Interviewer: What is the starting design, and how does it sit?

Designer: It is a 64-residue minibinder against an arthropod homolog of the Ragulator complex protein LAMTOR2. Every structure and effect on binding here is computed, not measured.

Interviewer: The target sequence is: MLRPKTLTQILNQANTSGISATLLFNKDGRLLAYSGYGDKDVRMIAAIASGIWASYSNYGRTHMASSQLSSIYIEAEHGMAMISAVADVLLCLYSRDSSDKVNIGQMKQKMKALIEHLENPLSQLSGI

The starting binder is: SKEALRLYAEAFKAFLKAIFNLIKEKEEELGEELPPEEIDKIKKEAKEIFKEFLEKGAKIFNLN

Predicted structure:
Amino acid sequence: MLRPKTLTQILNQANTSGISATLLFNKDGRLLAYSGYGDKDVRMIAAIASGIWASYSNYGRTHMASSQLSSIYIEAEHGMAMISAVADVLLCLYSRDSSDKVNIGQMKQKMKALIEHLENPLSQLSGI
Amino acid sequence: SKEALRLYAEAFKAFLKAIFNLIKEKEEELGEELPPEEIDKIKKEAKEIFKEFLEKGAKIFNLN
């Protein structure tokens, strides 16, 4: 059983080495849980990330002949974001600006670890 | 390209729906409608971030 406090603690484990916030949200952009600190409303970030995911997920299915696990990496002027699916929901790692100095390899490792921890618990919730 | 334009339009449509849901969620929590000025501010800020994310560096890759 995955309690909200336990879920938040798992998400918080990724908030090291320059990751500012970790967000879990459904594909409609509704925030389910988050941990961390940010300069923006985390619900706004989840909404933006869900829109980006919807476009690129559809693009991969339509044009790449593969529905293999894919992740989206975004590098903006003052920060970075990485979006991936876990069970039936989405996970986003957000780094606020370049002063936190996170590279894509670190984000990939943190994302993989989160998915490994969360896949089964979240799949049981969606199966209900 | 025509296909790239369609994909951008689909992303923007999904984004607009998510922003609409965000605004409705805030209004439900507040128990009243948000002022139009605040709605416009949310939309402007969200559009700027959305455009920056799409233009600056969205990449698709496999985690493996």

Which parts meet?

Designer: Two binder helices lie against the target helix bearing Met44, Ile48 and Ile52. A short binder strand follows, pairing with the target's strand at Ser71 and Tyr73.

Interviewer: The first edit is K56F, in the binder's second helix, where lysine rests on target Ala76. What happens?

Designer: It is predicted to be harmful, and the binder has no reliable placement. A rigid ring may suit this edge less than a flexible, charged chain.

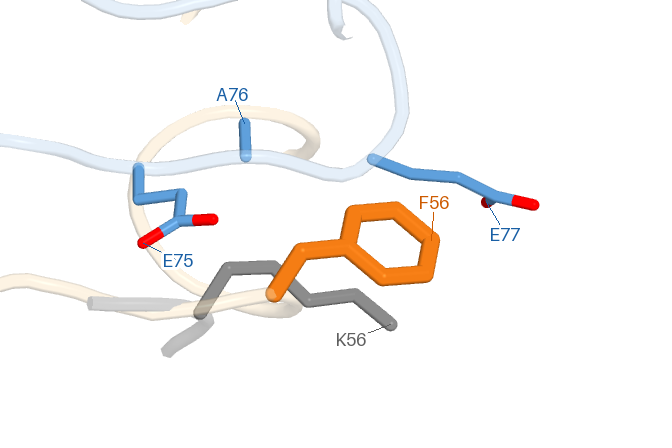
K56F is shown near target Glu75, Ala76 and Glu77, with the old side chain gray, the new one orange and target residues blue. Dashes in these pictures mark polar contacts in a single prediction; the text counts only contacts that most of the models share.

Interviewer: What about A11Y, in the first helix? The alanine sits against target Ser55.

Designer: The prediction is harmful, with no dependable pose. Tyrosine probably needs more room than these closely set helices leave.

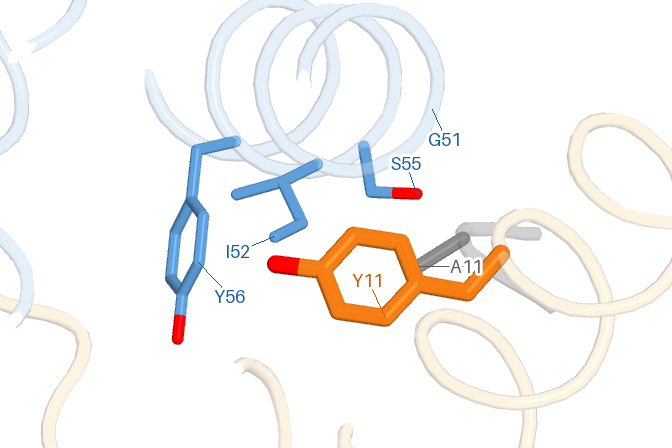
A11Y is shown with target Gly51, Ile52, Ser55 and Tyr56.

Interviewer: F53S replaces a second-helix ring touching target Ile52, Ile74 and Ala76.

Designer: That is predicted to be harmful, leaving the docking uncertain. Serine likely leaves this hydrophobic patch uncovered.

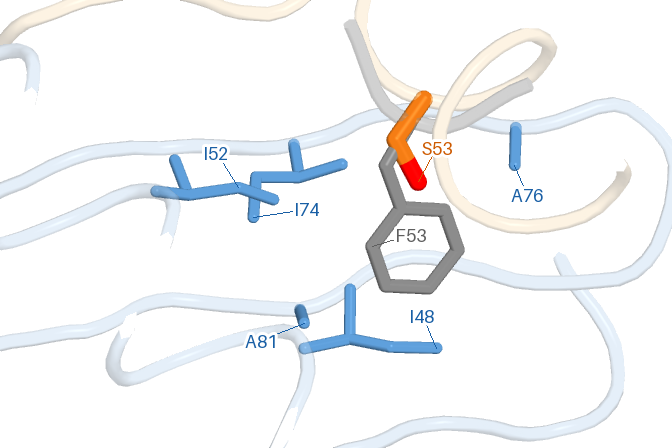
F53S is shown with target Ile48, Ile52, Ile74, Ala76 and Ala81.

Interviewer: Next come L7I, G57D and A58D together. Binder Leu7 touches target Tyr59 and makes a backbone hydrogen bond to Ser55. Loop residue Gly57 grazes the target's strand, and Ala58 meets target Tyr56.

Designer: The set is predicted to be harmful, and no convincing complex emerges. New negative charges near target Glu75 could contribute, but no edit is isolated.

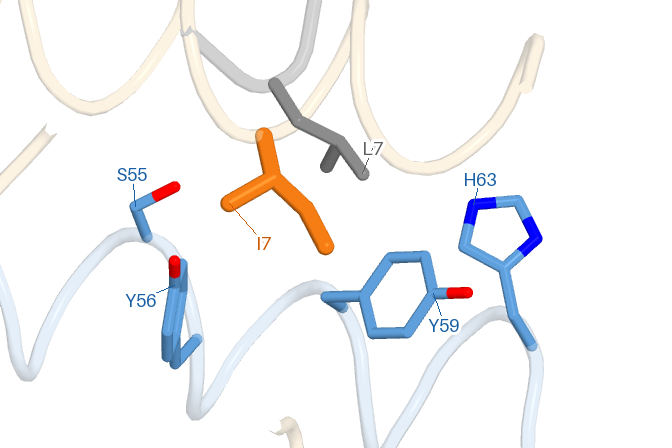
L7I, laid onto the earlier pose, is shown with target Ser55, Tyr56, Tyr59 and His63.

Interviewer: And E25A, E29Y and F61M? Binder Glu25 skims target Arg30 and Arg43, Glu29 forms a salt bridge with Arg43, and Phe61 lies across the target's strand at Ser71 to Tyr73.

Designer: Harmful, by prediction, with the binding mode unresolved. Losing either the charge pairing or the broad aromatic contact might explain it.

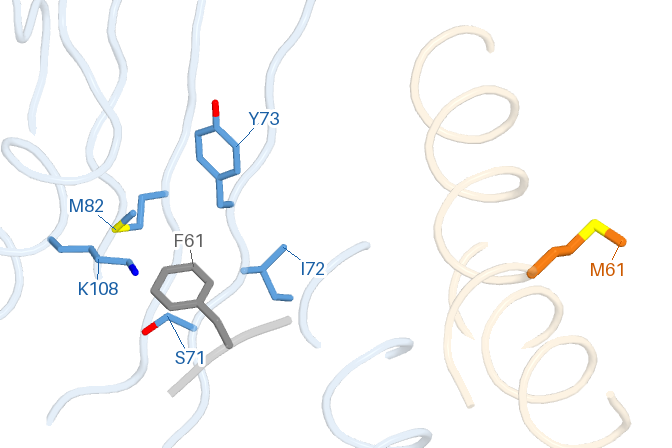
F61M, laid onto the earlier pose, is shown with target Ser71, Ile72, Tyr73, Met82 and Lys108.

Interviewer: Another variant combines E25V, at that same glutamate, with I42D and I49V. Binder Ile42 brushes target Met44, while Ile49 contacts target Lys40 and Ile48.

Designer: This variant is predicted to be harmful and finds no trustworthy pose. Thinner hydrophobic cover is a possible cause, though the edits cannot be separated.

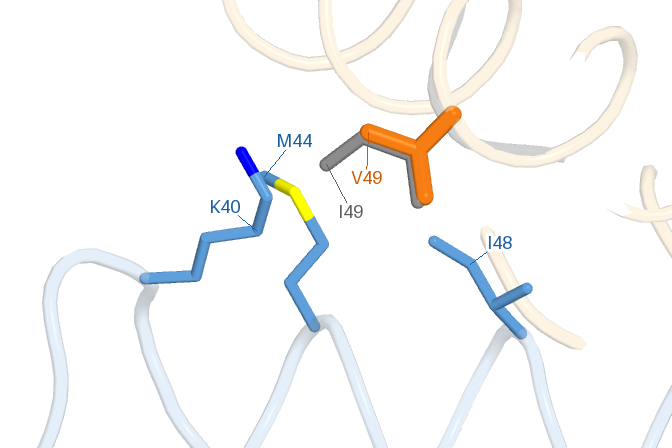
I49V is shown with target Lys40, Met44 and Ile48.

Interviewer: E10K reverses a first-helix charge that only just reaches target Asn58.

Designer: It is predicted to be helpful and enters the working design. The lysine lightly touches target Ala54 and Asn58, and binder Glu52 gains contact with target His78. These contacts do not clearly explain the gain.

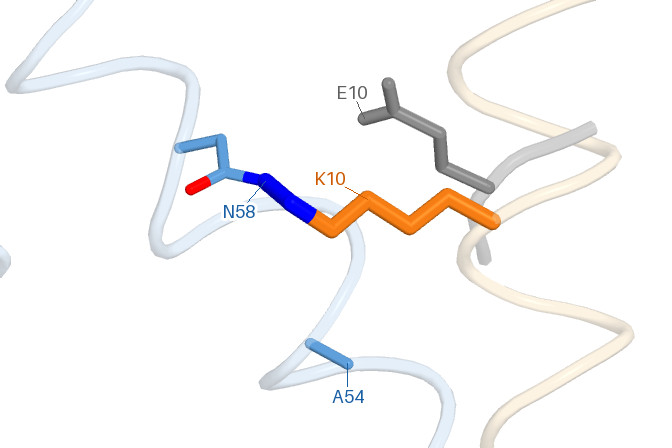
E10K is shown with target Ala54 and Asn58.

Interviewer: What does L54M do? That second-helix leucine hardly meets target Tyr56.

Designer: The prediction is helpful, so the working design keeps it. Methionine settles against target Ile52 and Tyr56, probably because its unbranched chain reaches farther. Binder Lys10 now meets target Ser55, although binder Lys17 loses a salt bridge to target Asp28, and binder Phe50 leaves target Gly51 and Ile52.

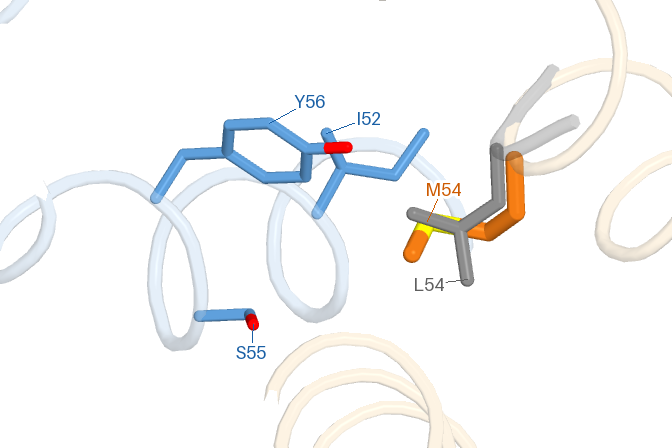
L54M is shown with target Ile52, Ser55 and Tyr56.

Interviewer: F50A removes that ring, which still rests on target Ile48.

Designer: It is predicted to be very harmful, with no credible placement. Alanine presumably leaves a hollow in the hydrophobic middle of the interface.

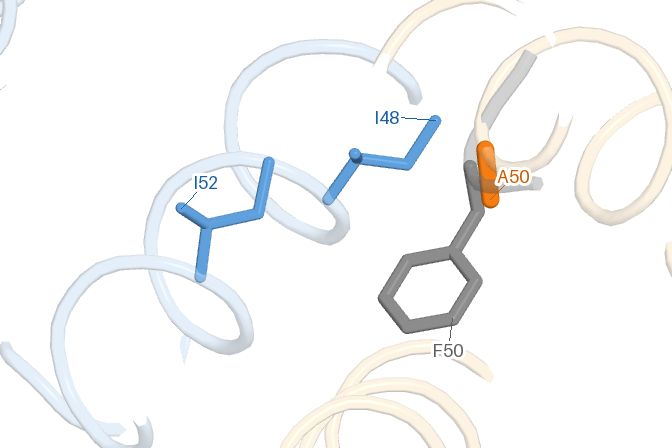
F50A is shown with target Ile48 and Ile52.

Interviewer: How about A14Q? This first-helix alanine has faint contact with target Gly51 and Ala54.

Designer: That edit is predicted to be helpful and is carried forward. Glutamine lies along target Ser50, Gly51 and Ala54 and hydrogen bonds to the target's backbone at Lys27 and Asp28. Its length likely brings the amide within reach of that loop. Binder Phe53 meanwhile loses touch with target Ile48.

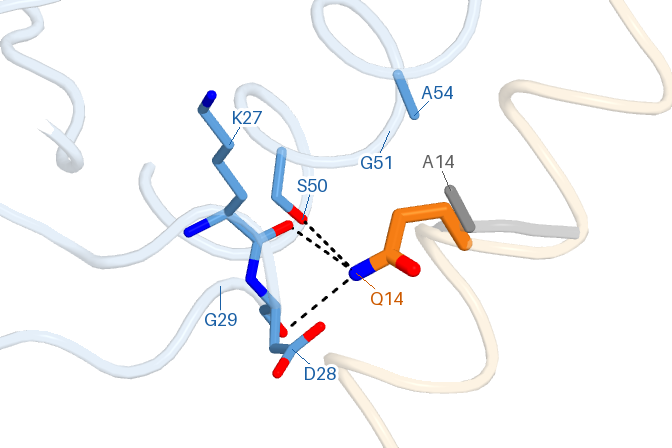
A14Q is shown with target Lys27, Asp28, Gly29, Ser50, Gly51 and Ala54.

Interviewer: Now L7I comes alone, where leucine has its backbone hydrogen bond to target Ser55.

Designer: Alone, it is predicted to be harmful. The bond survives and isoleucine reaches target Tyr56, but binder Met54 loses that tyrosine and binder Ile60 loses target Gly60. Branching close to the backbone may disturb the neighbouring packing.

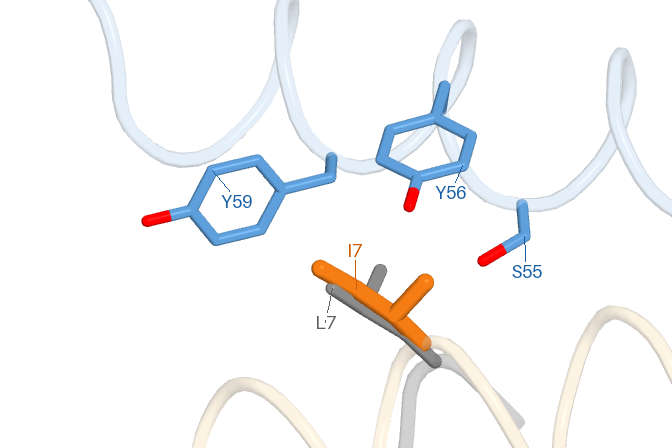
L7I is shown with target Ser55, Tyr56 and Tyr59.

Interviewer: Then come K10E, I49L and I60Q. Binder Lys10 touches target Ser55, Ile49 touches target Ile48, and the strand's Ile60 lies against target Tyr56, Tyr59, Gly60 and Met64.

Designer: Together they are predicted to be helpful, and all join the working design. Glu10 and Leu49 keep those partners. Gln60 instead pairs its backbone with target Tyr73 and contacts Tyr73 and Ile104. Binder Lys59 held that pairing at the start, so the strand appears to have shifted register. That may underlie the gain, but no edit can claim it alone, and lysine at position 10 evidently isn't essential.

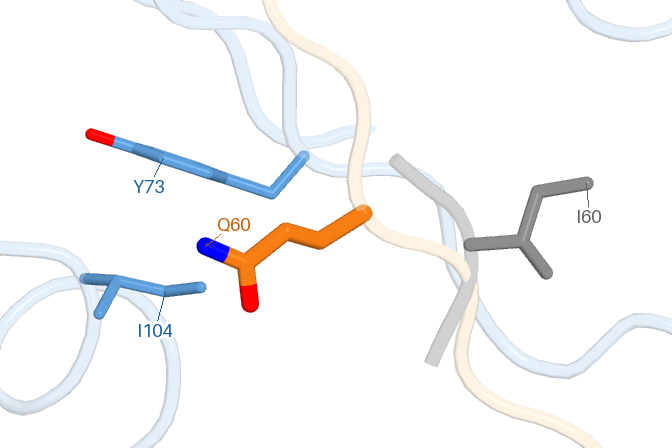
I60Q is shown with target Tyr73 and Ile104, the old binder laid onto the new pose.

Interviewer: G57S alters the binder's loop, where glycine skirts target Ile74, Glu75 and Ala76.

Designer: A strongly harmful effect is predicted, and the pose becomes unreliable. The turn into the strand may need backbone angles that glycine adopts most easily.

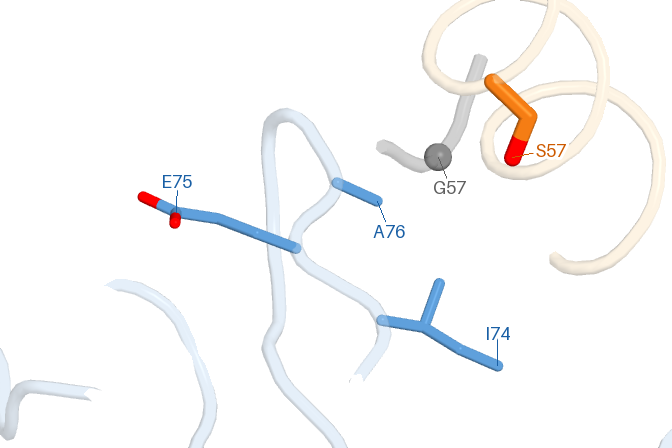
G57S, laid onto the earlier pose, is shown with target Ile74, Glu75 and Ala76.

Interviewer: What if G57S comes with K13E and A58L? Binder Lys13 has no lasting target contact, and Ala58 now pairs its backbone with target Glu75.

Designer: This too is predicted to be very harmful, without a settled pose. Losing the glycine could be enough, so it says little about the other edits.

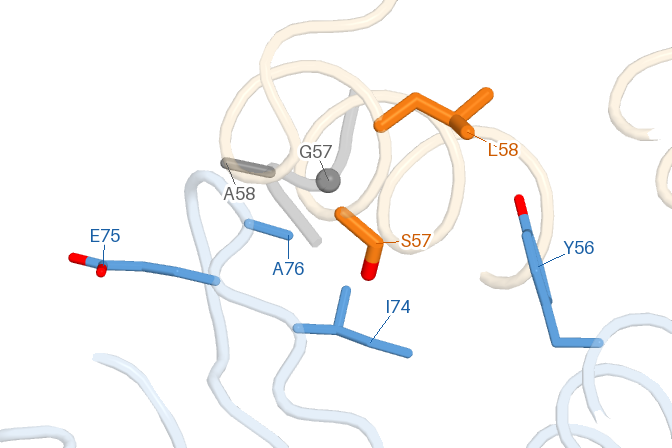
A58L and G57S, laid onto the earlier pose, are shown with target Tyr56, Ile74, Glu75 and Ala76.

Interviewer: Consider I19L, F53L and K56A. Binder Ile19 contacts target Ala47, Phe53 sits against target Ile74, Ala81 and Tyr94, and Lys56 grazes target Glu75 and Ala76.

Designer: The combination is predicted to be markedly harmful. Ala56 rests on target Ala76, but both leucines touch the target only lightly. The binder's strand loses its Ala58 pairing, and Lys59 pairs with target Tyr73 again. An underfilled patch at position 53 would fit the serine result, though it isn't isolated here.

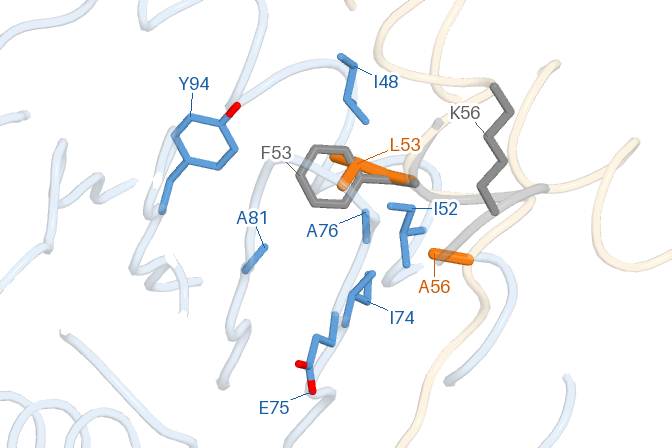
F53L and K56A are shown with target Ile48, Ile52, Ile74, Glu75, Ala76, Ala81 and Tyr94.

Interviewer: K26L replaces a first-helix lysine lying near the like charge of target Arg43.

Designer: It is predicted to be very harmful. Leucine scarcely reaches Arg43, and far away, binder Ala58 and Lys59 lose contacts with the target's strand. Removing a repulsion would ordinarily help, so the local contacts don't explain this.

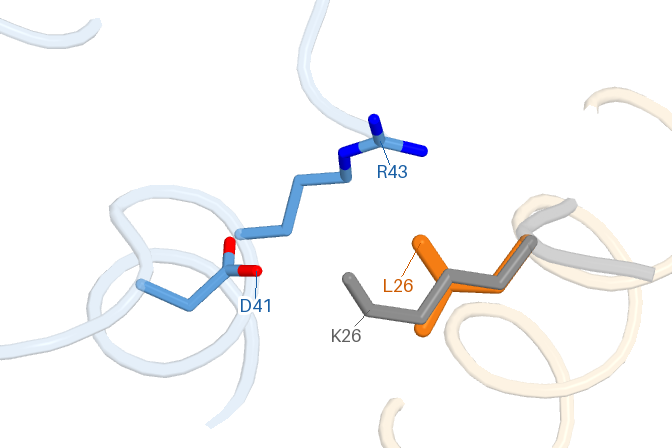
K26L is shown with target Asp41 and Arg43.

Interviewer: Which design is best overall?

Designer: The working design carrying A14Q, I49L, L54M and I60Q, with Glu10 restored. It is predicted to be far better than the start, with a confidently modelled interface.

Its sequence is: SKEALRLYAEAFKQFLKAIFNLIKEKEEELGEELPPEEIDKIKKEAKELFKEFMEKGAKQFNLN

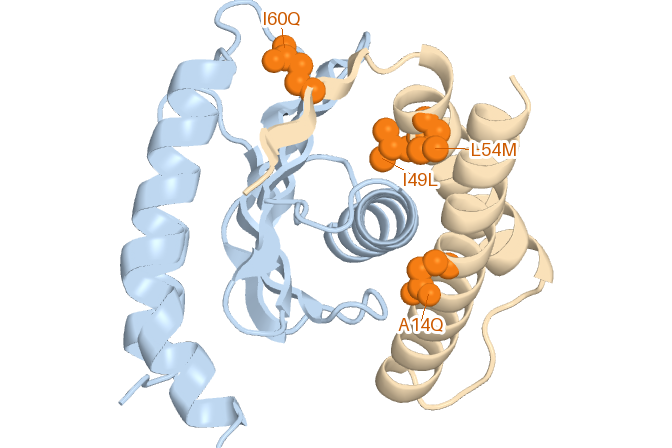
The final complex shows the target in pale blue and the binder in pale orange, with side chains that differ from the start as orange spheres.

Interviewer: So what does this target want from a binder?

Designer: The predictions favor a hydrophobic centre: binder Phe50 on target Ile48, Phe53 by target Ile74 and Tyr94, and a long, flexible Met54 reaching target Ile52 and Tyr56. In the first helix, they favor leucine at 7, a small residue at 11, and glutamine at 14 to reach the backbone of target Asp28.

With less direct evidence, they favor binder Glu25 and Glu29 facing target Arg43, and a strand paired along the target from Ser70 to Glu75, with glutamine at binder position 60. They disfavor shrinking the central rings, replacing binder Gly57, or swapping binder Lys26 or Lys56 for large hydrophobic residues.